# Substitutions in an antibody Fv modelled against a DUF6471 domain

A binder at this site had to cover a short nonpolar stretch where a helix runs into a loop, while accommodating exposed backbone groups and nearby charges of both signs. The target was a DUF6471 domain-containing protein from Pseudomonadota. All structures and binding effects were predicted by computation, and none was measured.

Target sequence: MITQPDWTERASRYLKAELKRQGVTYDDLAARLNAIGFQETKASISNKISRGAFTAAFFLAALHVAGAQVVRIDDA

Starting Fv: VH: EVQLVQSGAEVKKPGSSVKVSCKASGYTYSNYAIHWVRQAPGQSLEWIGYILPANGVTDYNQKFKNRATLTVDNPTNTAYMELSSLRSEDTAFYYCVNITVESAYWGQGTLVTVSS VL: DIQLTQSPSTLSASVGDRVTITCRASESIDDDGKNYVTWFQQKPGKAPKLLMYATDKLESGVPSRFSGSGSGTEFTLTISSLQPDDFATYYCQQFYFASLSFGQGTKVEVK

This is the structural model for those sequences.
Amino acid sequence: MITQPDWTERASRYLKAELKRQGVTYDDLAARLNAIGFQETKASISNKISRGAFTAAFFLAALHVAGAQVVRIDDA
Amino acid sequence: EVQLVQSGAEVKKPGSSVKVSCKASGYTYSNYAIHWVRQAPGQSLEWIGYILPANGVTDYNQKFKNRATLTVDNPTNTAYMELSSLRSEDTAFYYCVNITVESAYWGQGTLVTVSS
Amino acid sequence: DIQLTQSPSTLSASVGDRVTITCRASESIDDDGKNYVTWFQQKPGKAPKLLMYATDKLESGVPSRFSGSGSGTEFTLTISSLQPDDFATYYCQQFYFASLSFGQGTKVEVK
Repeated sequence: MITQPDWTERASRYLKAELKRQGVTYDDLAARLNAIGFQETKASISNKISRGAFTAAFFLAALHVAGAQVVRIDDA
Repeated sequence: EVQLVQSGAEVKKPGSSVKVSCKASGYTYSNYAIHWVRQAPGQSLEWIGYILPANGVTDYNQKFKNRATLTVDNPTNTAYMELSSLRSEDTAFYYCVNITVESAYWGQGTLVTVSS
Repeated sequence: DIQLTQSPSTLSASVGDRVTITCRASESIDDDGKNYVTWFQQKPGKAPKLLMYATDKLESGVPSRFSGSGSGTEFTLTISSLQPDDFATYYCQQFYFASLSFGQGTKVEVK
């Protein structure tokens, strides 16, 4: 059985894997998010992703600017 | 210094399409965004959408989603906004703008006039 | 969508007057970050010009008679002593989930 803390770890792994698949560094991600009105740094991105407790809005925006169009729950 | 230079004024008939260009200079990286905004004469500013040149990712105001198309040509550092099925109420100045919470660089504007 | 409402829509003033323009957001989106407002000045036939960013920071070359303040859903632009060059239309702007939201504008005109 997967608990709620395990879901934060799954979210972290999902976002990391997608950024790697897209060839998007944390610096790239910060710059792209800031180009659409976010206020992120490499450090703030790294912290949010490692904790996996980022908002759904952050998660979706990050995937969007990285070029992902679909989120597959089975892959998490 | 960031500079955005737009194509010249256009006069179009209802039902046709227009494609406005926006050539960017002064950038060292492709991680910027080009937003498109329009302003009907004497009216407020209305957001159309943006494009990220790095990978072509776009997002649109729902009002324009079925008629607006944003593209880039990275070799020439030029962004394009195409608006189809033109109506008289599409008569406006169209601007490209590079904007963050700390900066804004506007193109000079392109007047598009839609009349019979 | 977020709606930005400016007040007043039109303001008649004389040179030397203190002018205050208000921008009110229909909601706050700052659960995780600061809620910033940008102010633009626009004169007829020209593109908007960046005046203030991050709510209270002056753009380079903008006279110090301009100041900004606010937080949450209420923001103000103040001109301490209006000059002839300041007769223009002023817009507030915010990001709302990557979209750009603009106030309807405040026209500052000669009394």

HC and LC mark residues of the binder's heavy and light chains, each numbered sequentially. Every mutant was built on, and compared with, the best design so far, called the working design.

## Mutant 1

When introduced into the starting Fv, HC N31→Q and HC V57→Q were predicted to impair binding. HC N31 (CDR-H1) had hydrogen-bonded to target D28 and R32, and HC V57 (CDR-H2) had rested against target H64. The longer glutamines may have overreached these partners, but the mutant could not be docked reliably, and neither substitution was tested alone.

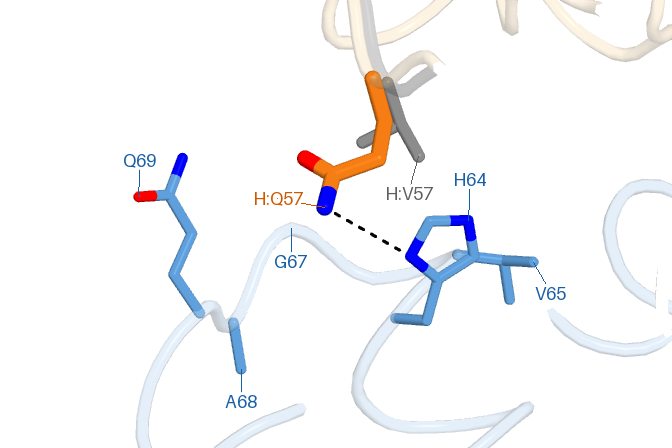
HC V57→Q near target H64 and V65, with the old side chain in gray, the new one in orange and target residues in blue. Only one of the repeated predictions is pictured each time, with dashes for its possible hydrogen bonds; the description keeps to bonds found in a majority of the models.

## Mutant 2

The combination of HC T100→S, LC Y36→S and LC F95→M was favorable for predicted binding and became the working design. HC S100 (CDR-H3) remained at the fringe of target N34 and A35, while LC S36 (CDR-L1) gave up most of the tyrosine's contact with target Q39. LC M95 (CDR-L3) covered target I36 and G37, as the phenylalanine had.

Nearby, LC F97 now lay against target F38, and LC A98 formed a main-chain hydrogen bond with target I36. LC D32 lost both its salt bridge to target K48 and its repulsive approach to target E40. Less bulky side chains may have let CDR-L3 settle closer, though no single substitution could be credited.

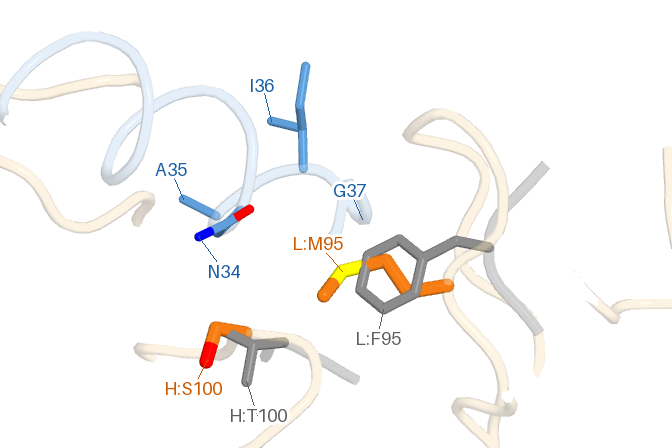
LC F95→M and HC T100→S beside target N34, A35, I36 and G37.

## Mutant 3

The computed effect of HC S30→K was favorable, and it was carried forward. Neither residue at this CDR-H1 position contacted the target consistently. The only new interaction placed LC D31 near the like-charged target E40, so the contacts did not explain the gain.

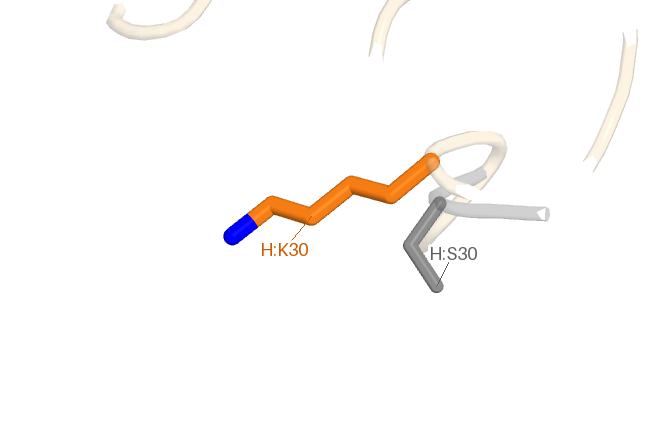
HC S30→K, with no target residue close enough to be drawn.

## Mutant 4

With HC I99→V, LC K34→Y and LC N35→T, predicted binding deteriorated sharply relative to the working design. In CDR-L1, LC Y34 still lay against target Q39 but lacked the lysine's hydrogen bond to its backbone, and LC T35 lost the asparagine's backbone bond to the same residue. HC V99 (CDR-H3), like the isoleucine, only grazed target A35. Losing both polar links to the target loop was a plausible cause.

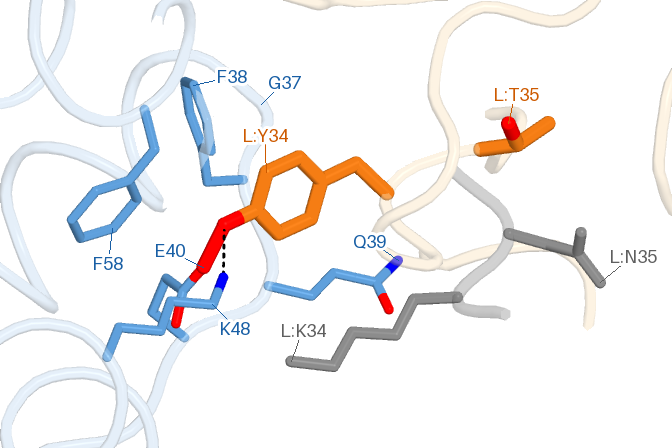
LC K34→Y and LC N35→T near target F38, Q39 and E40, with the old binder superposed on the new pose.

## Mutant 5

Introduced together, HC Y50→M and HC S100→K greatly impaired modelled binding. HC Y50 (CDR-H2) had pressed against target I36 and hydrogen-bonded to target H64, a dual role that methionine is poorly equipped to fill. The lysine added length and charge near target N34 and A35. No dependable complex emerged to distinguish these explanations.

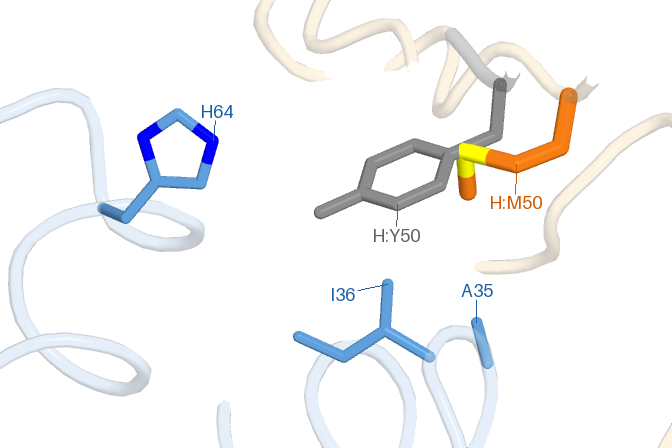
HC Y50→M near target A35, I36 and H64.

## Mutant 6

HC L52→Y was strongly unfavorable for predicted binding. The CDR-H2 leucine had made a nonpolar contact with target V65. A rigid phenol ring may have been too large for that space, although the mutant's placement was too uncertain to show a clash.

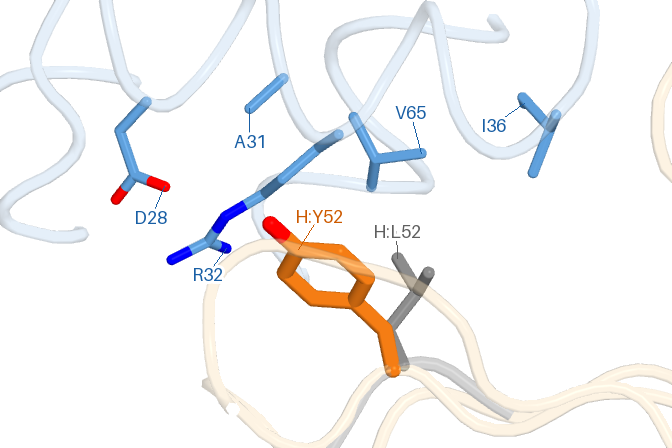
HC L52→Y near target R32, I36 and V65.

## Mutant 7

The calculated effect of HC Y32→D, HC N55→H and LC D32→E was unfavorable. HC H55 (CDR-H2) hydrogen-bonded to target R32, whereas the asparagine had bonded to the backbone of target V65. The longer LC E32 (CDR-L1) reached target K48 to form a salt bridge, and HC position 32 (CDR-H1) stayed marginal to target A35. The new polar contacts apparently did not offset the lost backbone bond or the removal of the aromatic ring.

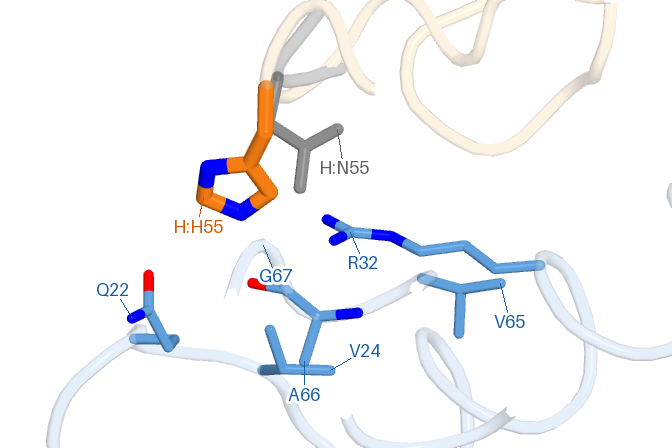
HC N55→H near target R32, V65 and A66.

## Mutant 8

For HC Y50→M, LC D32→T and LC M95→Q, predicted binding fell far below that of the working design. The binder shifted on the target. HC M50 only brushed target A35 and I36, with no bond to target H64, and LC T32 made little contact. LC Q95 replaced nonpolar packing with hydrogen bonds to the backbone of target N34 and A35.

The heavy chain gained packing around target A31 and R32, but HC H35 and HC N55 lost their backbone partners, and HC A33 left target A35. Thinner cover over target I36 may have unseated the interface.

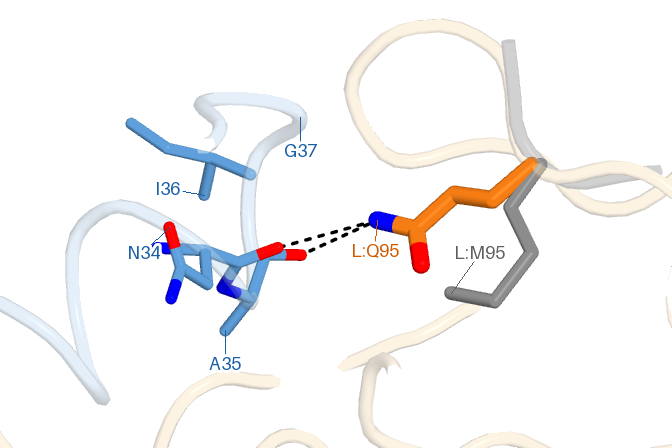
LC M95→Q near target N34, A35 and I36, with the old binder superposed on the new pose.

## Mutant 9

When placed in the working design, HC Y50→L, HC L52→V and LC K34→R were predicted to weaken binding severely. Leucine could not reproduce the tyrosine's bond to target H64, valine offered less reach toward target V65, and arginine changed the shape of the donor facing target Q39. Without a reliable pose, each remained only a possible cause.

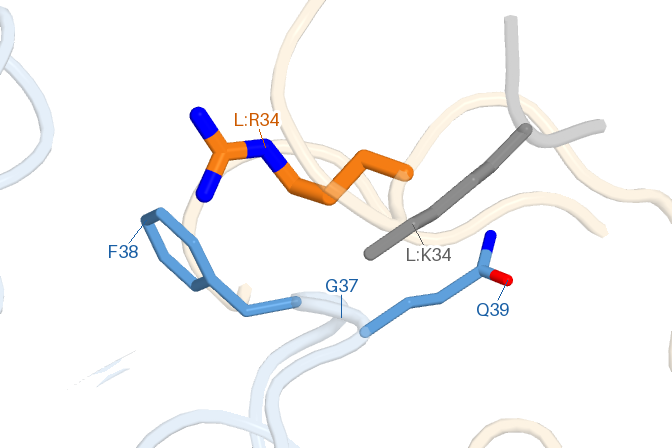
LC K34→R near target G37, F38 and Q39, with the mutant superposed on the earlier design's pose.

## Mutant 10

HC Y50→H was unfavorable for modelled binding. Histidine preserved both the packing on target I36 and the hydrogen bond to target H64, although LC N35 lost its bond to target Q39. The smaller, more polar ring probably covered the isoleucine less well.

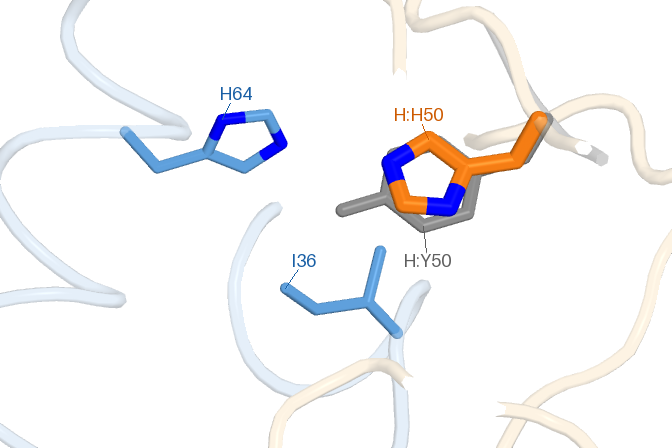
HC Y50→H beside target I36 and H64.

## Mutant 11

The predicted effect of HC S100→N was essentially null, and serine was kept. Asparagine reached the backbone of target A35 with a new hydrogen bond, while the bond from LC N35 to target Q39 disappeared. The two changes may have cancelled.

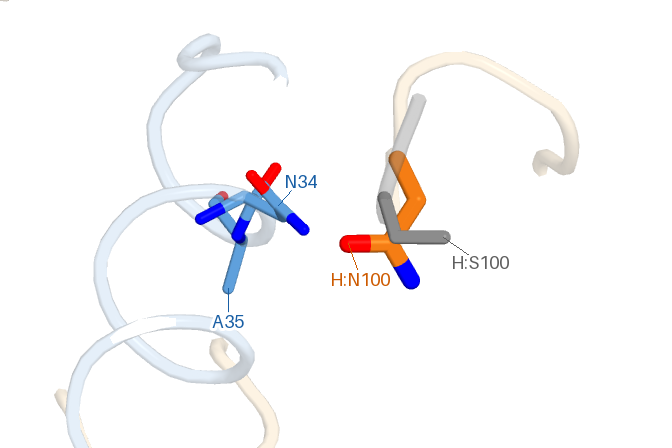
HC S100→N beside target N34 and A35.

## Mutant 12

With HC N55→D, HC T58→I and LC K34→M, computed binding deteriorated greatly, and no trustworthy pose was found. HC N55 and LC K34 had hydrogen-bonded to the backbone of target V65 and Q39, respectively. Neither aspartate nor methionine can normally donate to a carbonyl, which suggested a cause. HC T58 (CDR-H2) had only skirted target H64.

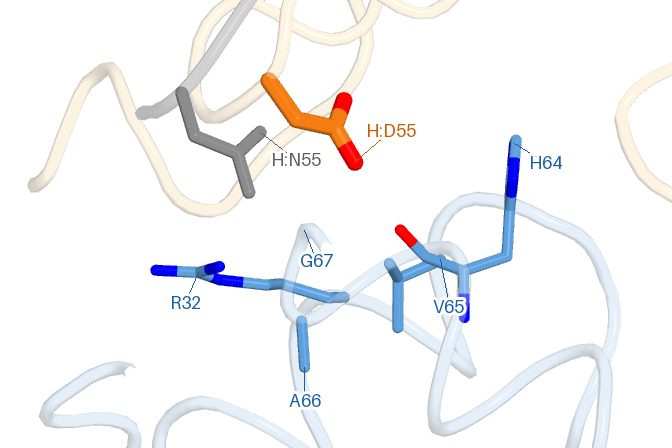
HC N55→D near target R32, H64 and V65.

## Mutant 13

Introduced alone, HC Y50→S was predicted to impair binding severely and left the binder's position unresolved. Serine retained a hydroxyl but was presumably too short to cover target I36 or reach target H64. The milder loss with histidine suggested that the ring mattered.

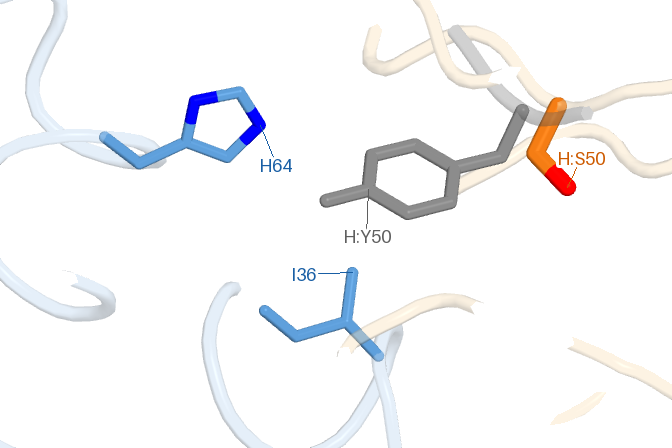
HC Y50→S near target I36 and H64.

## Mutant 14

The set of HC N55→G, HC I99→Y and LC A98→I was highly unfavorable for predicted binding. Glycine lost the bond to target V65. LC I98 lost both the packing and the main-chain bond that alanine had made with target I36, perhaps because its branched side chain prevented close approach. HC Y99 remained peripheral, and HC N31 lost its bonds to target D28 and R32.

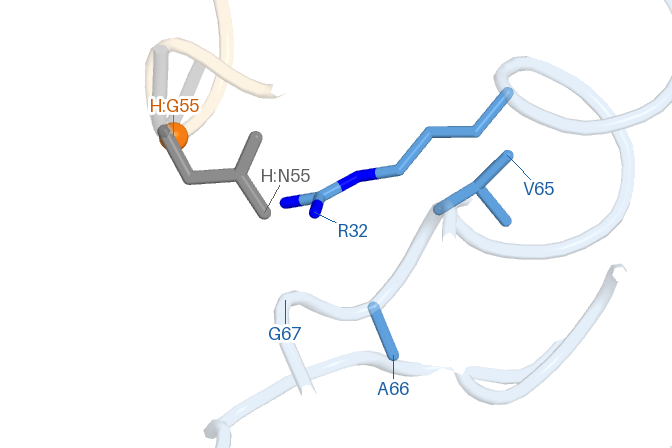
HC N55→G near target R32, V65 and A66.

## Mutant 15

The modelled effect of HC V101→T was about neutral, and valine was retained. This CDR-H3 threonine kept the packing on target G37 and Q39, and added packing and a backbone hydrogen bond at target F38. Its shape resembles that of valine, and the new bond may only have repaid the cost of removing water from its hydroxyl.

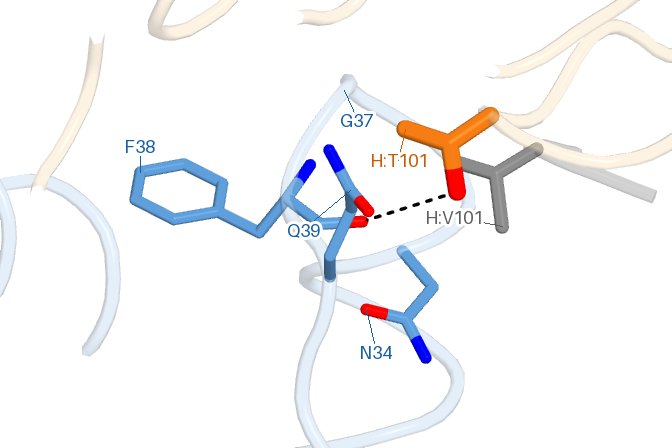
HC V101→T beside target G37, F38 and Q39.

## Mutant 16

With HC A33→I, predicted binding dropped steeply relative to the working design. The CDR-H1 isoleucine still met target A35, but HC H35 and LC K34 lost their bonds to the backbone of target A35 and Q39, respectively. The extra bulk probably held the surfaces apart.

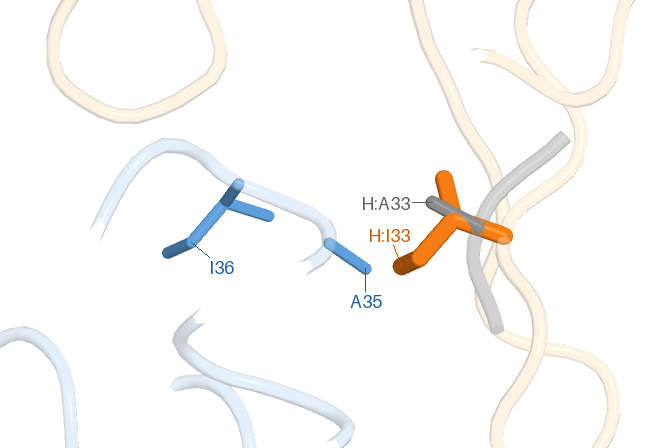
HC A33→I beside target A35 and I36.

## Mutant 17

When introduced together, HC E102→F and LC D31→Y improved predicted binding, and both were kept. HC F102 (CDR-H3) lay against target N34 and Q39, where the glutamate had made no lasting contact. LC Y31 (CDR-L1) removed a negative charge near target E40, packed against target F38 and hydrogen-bonded to target T55.

HC V101 gained a main-chain bond to target N34 and contact with target F38, while HC A33 lost its packing on target A35. Added aromatic surface and reduced repulsion plausibly both helped, but the substitutions were not separated.

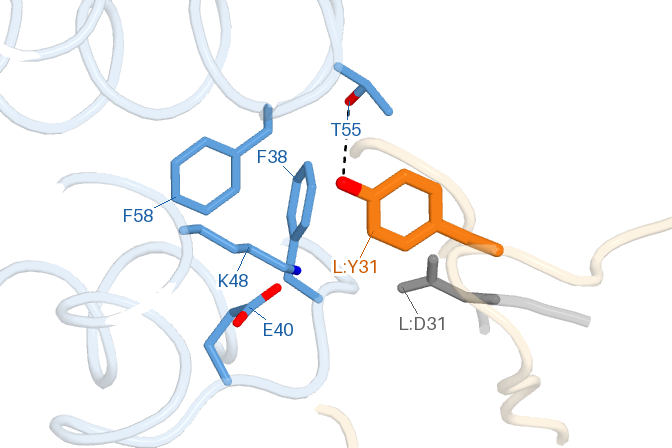
LC D31→Y near target F38, E40 and T55.

## Final design

Mutant 17 was the best overall, carrying HC S30→K, T100→S and E102→F with LC D31→Y, Y36→S and F95→M. Its predicted binding was far better than that of the starting Fv, although the interface was modelled with only moderate confidence.

Final Fv: VH: EVQLVQSGAEVKKPGSSVKVSCKASGYTYKNYAIHWVRQAPGQSLEWIGYILPANGVTDYNQKFKNRATLTVDNPTNTAYMELSSLRSEDTAFYYCVNISVFSAYWGQGTLVTVSS VL: DIQLTQSPSTLSASVGDRVTITCRASESIDYDGKNSVTWFQQKPGKAPKLLMYATDKLESGVPSRFSGSGSGTEFTLTISSLQPDDFATYYCQQMYFASLSFGQGTKVEVK

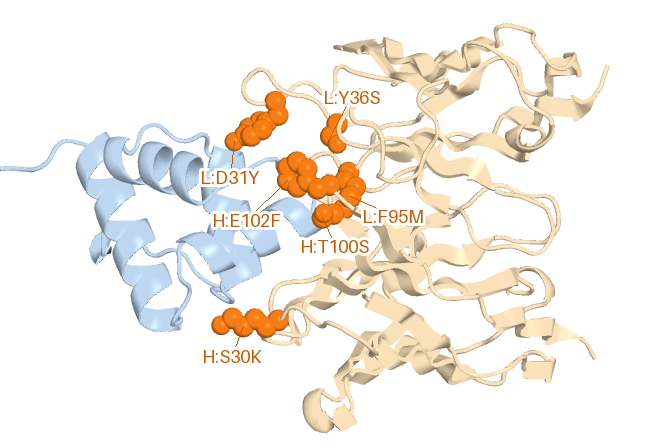
The final complex, with the target in pale blue, the binder in pale orange and side chains that differ from the start as orange spheres.

## What the predictions favored at this site

The predictions favored close nonpolar cover of target I36, provided by HC Y50, LC M95 and LC A98. Tyrosine, which also bonded to target H64, outperformed histidine and serine at HC position 50. Leucine at HC position 52 suited target V65, and aromatic residues at HC position 102 and LC position 31, tested only as a pair, extended the interface over target N34, F38 and Q39.

The preferred designs also kept hydrogen bonds from HC H35, HC N55 and LC K34 to the backbone of target A35, V65 and Q39, and from HC N31 to target D28 and R32. Additional bonds from HC positions 100 and 101 brought no clear predicted gain. The models argued against added bulk at HC positions 33 and 52 and against replacing HC Y50. More tentatively, they disfavored a large residue at LC position 98, loss of the backbone-facing donors, and an acidic residue at LC position 31 beside target E40.